Side-chain edits in a nanobody against a DUF6751 family protein

The target is a DUF6751 family protein from Eubacteriales.

Target sequence: MFPHTITLYNYTKAGYNRTVLRGVLWEDTKAKNVNKSGSAAVDSVRVFIPFDVDSGDAVYKLPADYQIAPAGSWTMQTKPKDFIVKGECSFAPVPGGSISELTQNYDALSITSVTTCDFGSLQHWEVGGK

Starting nanobody, numbered sequentially along the chain: EVQLVESGGRLVRTGGSLRLSCAASGFTISDYYMGWFRQAPGKEREVVAAILGLEGFPWHADFVKGRFTISRDNAKNTVYLQMNSLKPEDTAVYYCAARSYRSTSSGDRYWGQGTQVTVSS

Folding the sequences together gives this model.
């Protein structure tokens, strides 16, 4: 069992869906990111998310299926821009509301990369954020 | 230059124990995602155990859980796989693998040459 929790905010045309994902591994990479290519181009976090992560009542959908029918669902995508917060974040999006309260007032990171990894018994996403 | 050298594979009887070592050079293992994979003849290479994250979170596949233990010794720049209660189905070539924490590709790994583990009935 992976020890961490994140809160995922996936874009919809009507606002954002909020999903708590329990059983992930959050790795802060910010301290290791001072390098020749500059800090702005390097993710500050990597999250390991198993395919069988506990998403409560919400259902995972592939990005294309999510974009068609997002209600009660979540996805892993880099476009549109989605956000993650370490832990169970209390910010609750309102219908038609701006995400700016999340991005200005919480430690939210935008998802910048999603890599699907399937090694048989370890099936997971590796998700980059900054 | 990155090098991984596995050692410790040999013939053992069912129920026996074995410790594999993976000595790393050319990089500091605490900056890499380290893992053990195995490949039996005619099968795809599969993950057995991994140290996830740079803080060293150990993960083990369900088919070895309770029997195998991955660990690392950063001072010796070495990763270990302690294998207990060995079964004939554990017979395989065991590979050490390393991936930089900066890599976003699951296929972007360095591999050792492997060490043969054979478990007799």
């Amino acid at each position: 069992m992976f020890p961490h929790t994140i809160t995922l905010y996936n874009y919809t045309k009507a606002g954002y869906n909020r999903t708590v994902l329990r059983g992930v591994l959050w790795e802060d990479t910010k301290a290791k990111n001072v390098n020749k290519s500059g800090s702005a181009a390097v993710d500050s976090v990597r999250v390991f998310i198993p395919f069988d992560v506990d998403s409560g009542d919400a259902v995972y959908k592939l990005p294309a299926d999510y974009q068609i029918a997002p209600a009660g669902s979540w996805t892993m995508q880099t476009k549109p821009k989605d956000f993650i917060v370490k832990g169970e974040c209390s910010f609750a999006p309102v219908p038609g509301g701006s995400i700016s309260e999340l991005t200005q007032n919480y430690d939210a990171l935008s998802i910048t990369s999603v890599t699907t990894c399937d090694f048989g018994s370890l099936q997971h996403w590796e998700v980059g954020g900054k | 230059e990155v090098q991984l050298v596995e050692s410790g594979g040999r013939l053992v009887r069912t129920g026996g124990s074995l410790r594999l070592s993976c000595a790393a050079s050319g990089f500091t293992i605490s900056d890499y995602y380290m893992g053990w994979f195995r490949q039996a003849p005619g099968k795809e290479r599969e993950v057995v155990a991994a140290i996830l994250g740079l803080e060293g979170f150990p993960w083990h596949a369900d088919f070895v859980k309770g029997r195998f233990t991955i660990s690392r010794d950063n001072a010796k720049n070495t990763v270990y796989l302690q294998m207990n209660s060995l079964k004939p189905e554990d017979t395989a070539v065991y590979y050490c693998a390393a991936r930089s924490y900066r890599s976003t590709s699951s296929g972007d790994r360095y591999w050792g040459q492997g060490t043969q583990v054979t478990v007799s009935s």

All structures and outcomes here are computed predictions, and none has been measured in an experiment.

The first mutant carries R102F in the binder's CDR3, and the modelled interface improves over the starting design. The arginine has no lasting contact with the target, whereas the phenylalanine rests against target K36. A lysine has a long hydrocarbon stem beneath its charged tip, which probably suits a neutral ring better than another positive side chain. This mutant becomes the parent, the best design so far and the one on which the next edit is made.

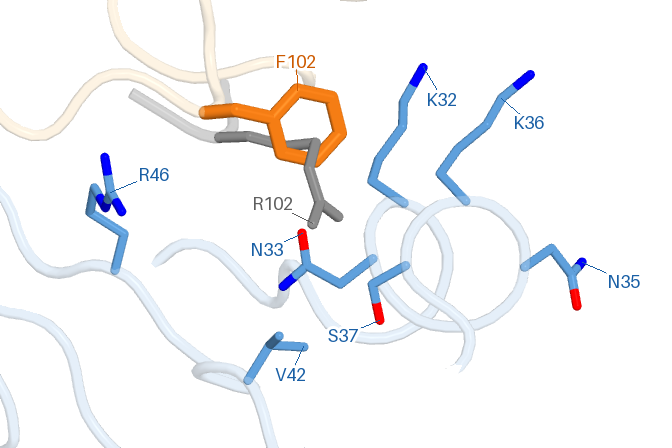
Binder edit R102F, with the old side chain in gray, the new one in orange and target residues, including K32, N33 and K36, in blue. Here and below, any dashes link polar atoms that lie close in one sampled model; the text follows the consensus of the predictions, so the two can differ.

With G107Y, also in CDR3, the modelled interface improves again. The glycine makes no consistent contact, and the tyrosine only grazes target D118. So light a touch does little to explain the gain, although replacing a flexible glycine may help to order the loop. The edit is carried forward.

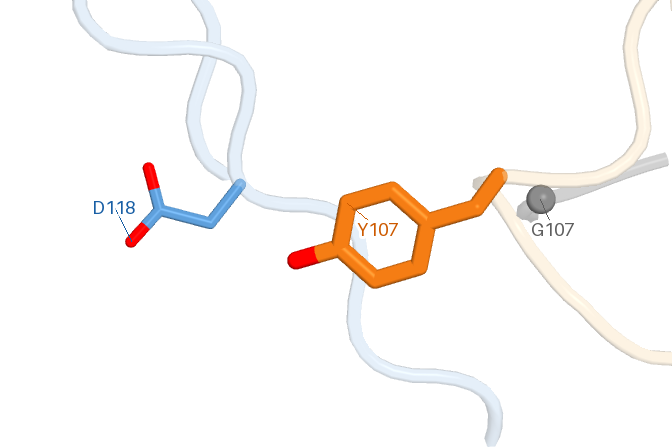
Binder edit G107Y beside target D118.

The CDR2 edit L54M makes the modelled interface deteriorate. Both leucine and methionine form a backbone hydrogen bond to target E27 and lie against target K32, and the methionine adds packing with E27. Elsewhere, binder Y101 loses its hydrogen bond to target T29. These mixed changes give no clear cause, though the more flexible methionine may cost more to hold in place. The parent keeps L54.

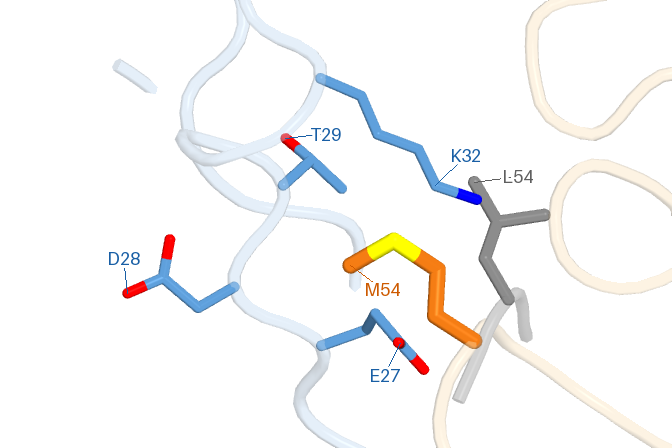
Binder edit L54M with target E27, D28, T29 and K32.

When CDR3 receives Y101L, the modelled interface deteriorates. The tyrosine sits against target T29 and R46, with a hydrogen bond to T29 and a backbone hydrogen bond to R46. Leucine retains only a glancing contact with R46. Binder F37 gains packing with target F119, and binder F102 with target K32 and N33, but this apparently does not make up for the missing ring. Y101 stays.

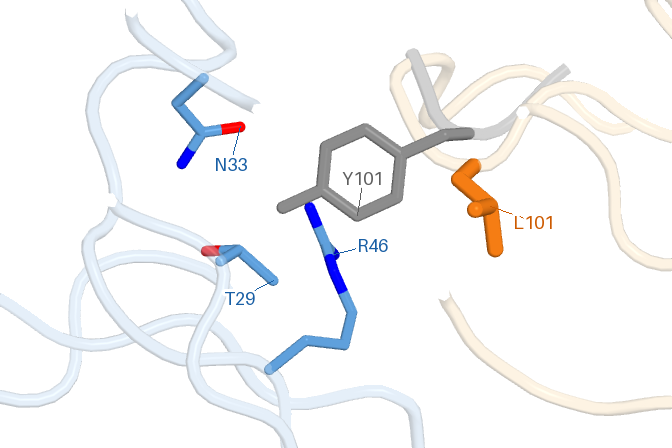
Binder edit Y101L with target T29, N33 and R46.

W59Y exchanges one aromatic residue for another in CDR2, and the modelled interface deteriorates sharply. The tryptophan covers target S121 and L122. Tyrosine keeps the L122 contact, reaches target M1 and forms a hydrogen bond to the backbone of S121, while binder F37 picks up target F119. The contacts alone do not explain so large a loss. Perhaps the broad indole fills this site in a way that a single ring cannot. The edit is discarded.

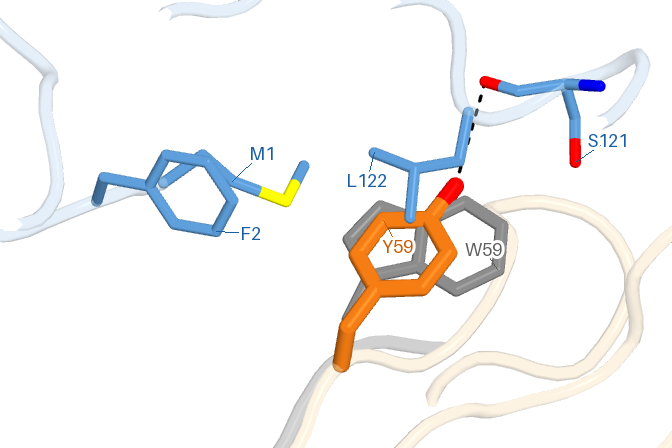
Binder edit W59Y with target M1, F2, S121 and L122.

The next mutant has R109I in CDR3, and its modelled interface improves. Arginine and isoleucine both lean on target F119, but isoleucine offers a compact hydrophobic surface with no charge to keep solvated. Binder F37, in the framework, now meets F119 too, and binder Y107 gains a hydrogen bond to the backbone of target D118. The likely benefit is a snugger, less polar setting for the target's ring. This mutant becomes the parent.

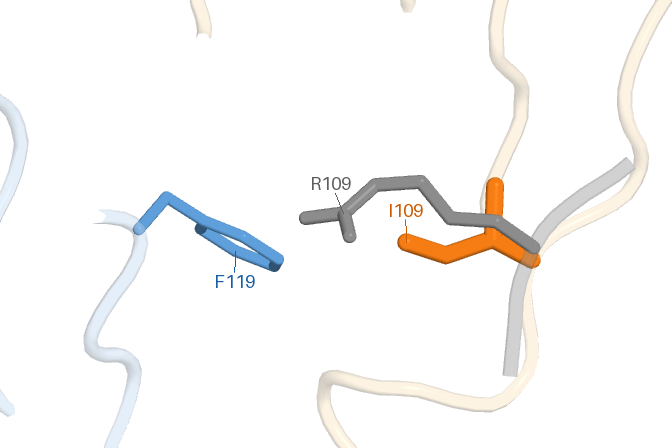
Binder edit R109I beside target F119.

Y107S leaves the modelled interface essentially unchanged. In the parent, this CDR3 tyrosine bonds to the backbone of target D118 and touches target F119, while serine holds no regular contact. Elsewhere, binder D31 gains a salt bridge with target K36. Either that bridge offsets the loss or the tyrosine's contacts are worth little, which would fit the idea that the earlier gain comes from removing glycine. The parent retains Y107.

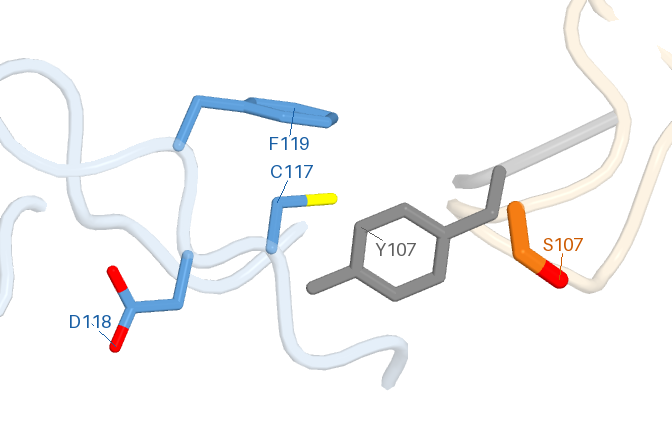
Binder edit Y107S with target C117, D118 and F119.

The modelled interface improves with L52I in CDR2. Leucine contacts target F2 and L122, and isoleucine keeps these while also reaching target L25 and F48. The side chains are isomers of similar hydrophobicity, so the gain is probably a matter of shape: branching closer to the backbone seems to fit this nonpolar patch more fully. I52 joins the parent.

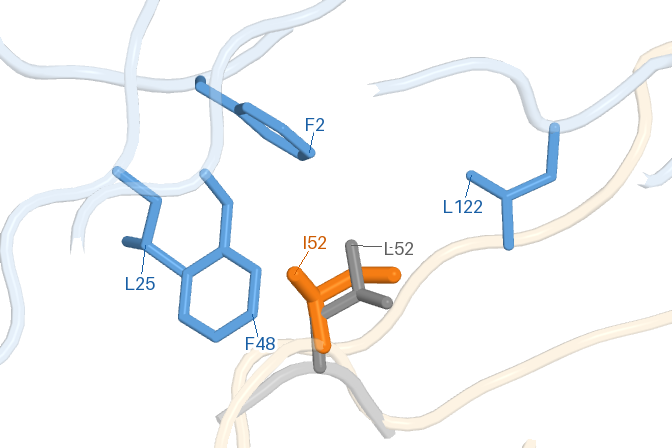
Binder edit L52I with target F2, L25, F48 and L122.

F57V, further along CDR2, causes the modelled interface to deteriorate greatly. The phenylalanine spans target F2, P3 and L25. The shorter valine still meets F2 and L25 but loses P3, and binder Y101 no longer lies against target K32. Aromatic rings often stack well on proline, so the loss of that pairing, along with hydrophobic bulk, is a plausible cause. F57 is kept.

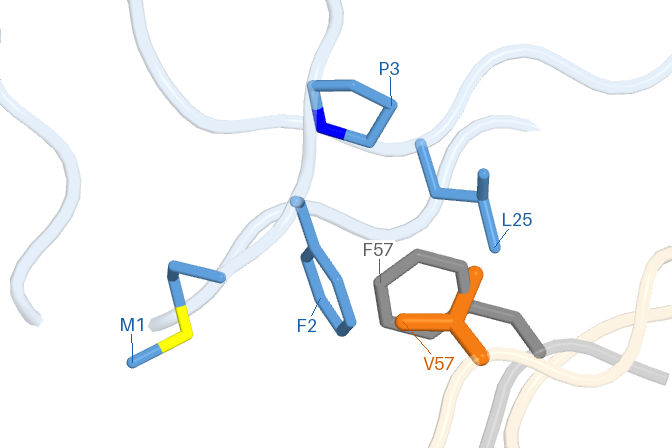
Binder edit F57V with target M1, F2, P3 and L25.

In the CDR1 mutant Y33E, the modelled interface deteriorates severely. The tyrosine forms a hydrogen bond to target R46 and rests on target F48. Glutamate stays against F48, but loses the bond and brings its negative charge close to target E126. Binder Y101 also trades its bond to target T29 and its packing with K32 for contacts with target E27 and F48, and binder S30 loses its backbone hydrogen bond to K32. Repulsion, together with the cost of placing a charge against a nonpolar ring, probably drives the loss. The edit is dropped.

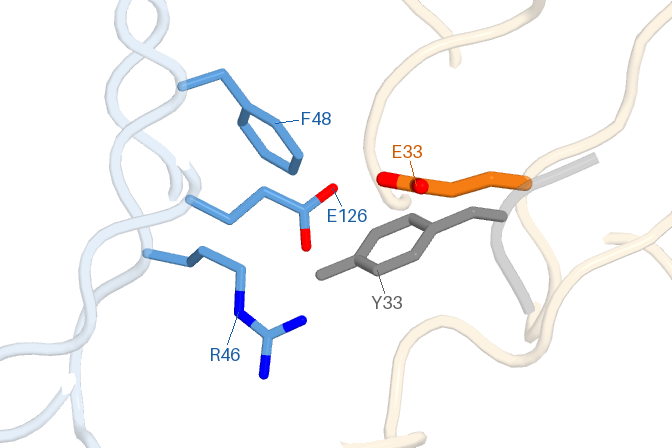
Binder edit Y33E with target R46, F48 and E126.

Y101L is now made on the parent that carries I52 and I109, and the modelled interface deteriorates by a wide margin. Leucine preserves the backbone hydrogen bond to target R46, but gives up the tyrosine's bond to target T29 and its packing across T29, K32 and R46. Binder S30 and Y33 also lose their bonds to target K32 and R46, respectively. A new contact between binder L54 and target T29, and relief of the like-charge pairing of binder E55 with target E27, do not compensate. In both backgrounds, a branched side chain seems a poor substitute for a flat ring, and the parent stands.

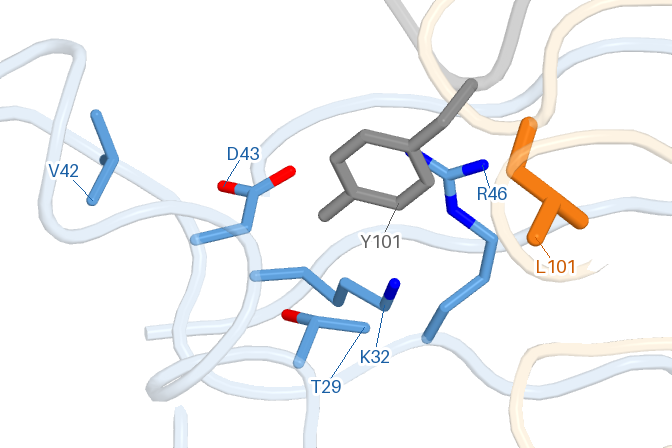
Binder edit Y101L with target T29, K32, V42, D43 and R46.

With Y101F, the modelled interface holds about level. Phenylalanine lacks the hydroxyl and so loses the hydrogen bond to target T29, yet it preserves the packing with target T29, K32 and R46 and the backbone bond to R46. This comparison separates the tyrosine's ring from its hydroxyl, and suggests that the ring does most of the work. The edit is not adopted.

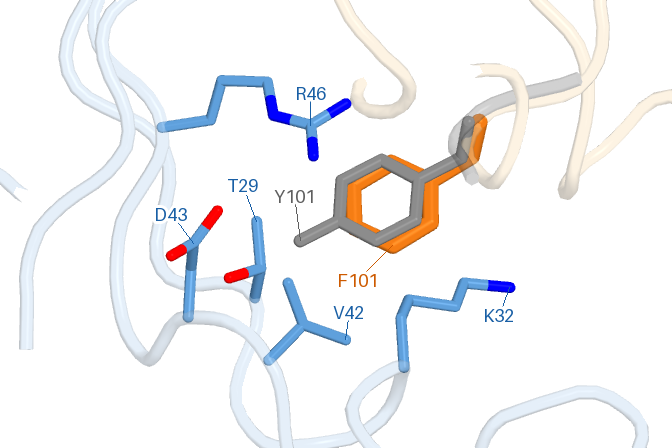
Binder edit Y101F with target T29, K32, V42, D43 and R46.

G53A adds a methyl group in CDR2, and the modelled interface deteriorates drastically. The glycine just brushes target E27 and F48. The alanine mutant cannot be placed reliably on the target, so it has no contacts to interpret. There may be no room for a side chain here, or the loop may need a backbone conformation that only glycine adopts easily. G53 remains.

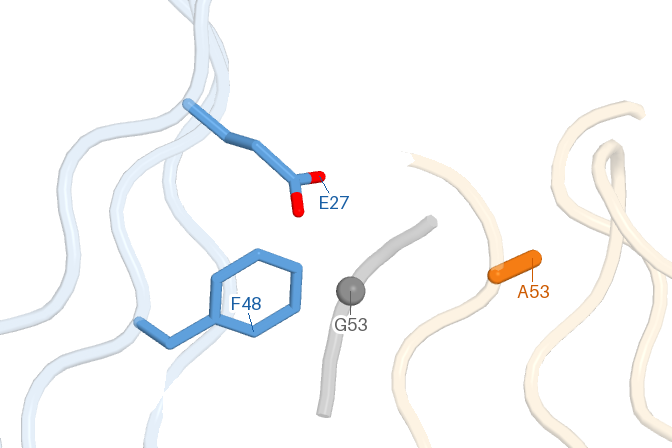
Binder edit G53A, with the mutant laid onto the parent's pose, beside target E27 and F48.

Y101H makes little difference to the modelled interface. Histidine keeps the packing with target T29 and the backbone bond to target R46. It loses the tyrosine's packing with K32 and R46, and forms a hydrogen bond to target N33 in place of T29. A smaller, more polar ring therefore appears to serve as well, perhaps helped by its new partner. The parent continues with Y101.

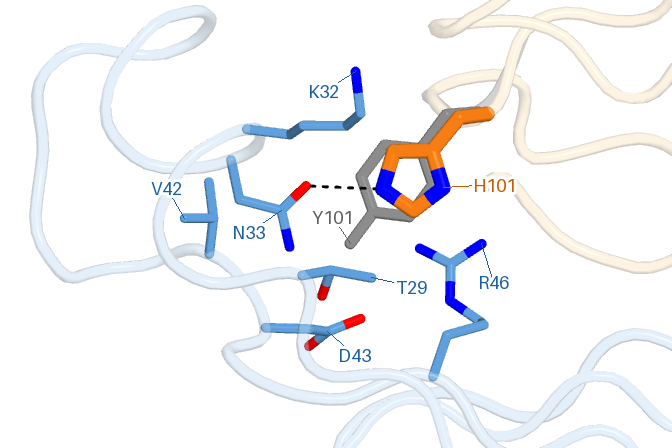
Binder edit Y101H among target residues including T29, K32, N33 and R46.

After the CDR1 edit Y33L, the modelled interface is about as good as the parent's. Leucine gives up the tyrosine's contacts with target R46 and F48 and meets target F119 instead, as the nanobody shifts on the target. Binder F37 and V47 gain packing with target G120, and V47 also with target S121. Binder I52 loses target L122, and binder S30 and E55 lose their backbone bonds to target K32 and E27. This tolerance suggests that Y33E suffers more from its charge than from the missing ring, although the altered pose blurs the comparison. Y33 is retained.

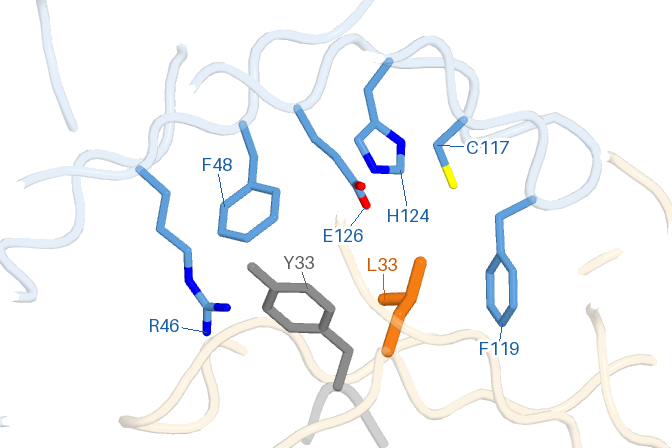
Binder edit Y33L among target residues including R46, F48, F119 and E126.

The best design overall is the last parent, L52I/R102F/G107Y/R109I. Its modelled interface is greatly improved over the start and is predicted with confidence.

Final sequence: EVQLVESGGRLVRTGGSLRLSCAASGFTISDYYMGWFRQAPGKEREVVAAIIGLEGFPWHADFVKGRFTISRDNAKNTVYLQMNSLKPEDTAVYYCAARSYFSTSSYDIYWGQGTQVTVSS

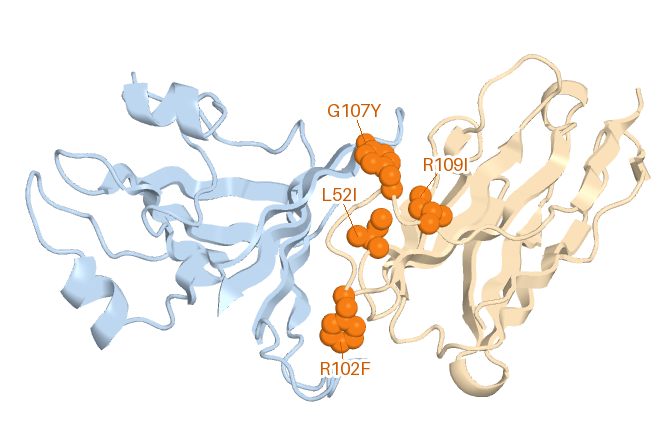
The whole final complex, with the target in pale blue, the binder in pale orange and the side chains that differ from the start as orange spheres.

Against this target, the predictions favor a binder whose CDR2 closely fits the hydrophobic surface formed by target F2, P3, L25, F48 and L122. That means isoleucine at binder position 52, phenylalanine at 57 and tryptophan at 59, with glycine at 53 and leucine at 54. Target F119 is best met by nonpolar side chains, supplied here by binder I109 and the framework residues F37 and V47.

On the more polar surface, the predictions favor a flat ring at binder position 101, near target T29 and R46, where tyrosine, phenylalanine and histidine do about equally well. Phenylalanine is preferred to arginine at binder position 102, and either tyrosine or serine serves at 107. Binder position 33 accepts tyrosine or, with a change of pose, leucine. Salt bridges from binder D31 to target K32 and from binder R99 to target E126 are present in the final model, but no edit tests them. The binder changes to avoid, as modelled, are a negative charge at 33, smaller side chains at 57 or 59, leucine at 101, methionine at 54 and even a methyl group at 53.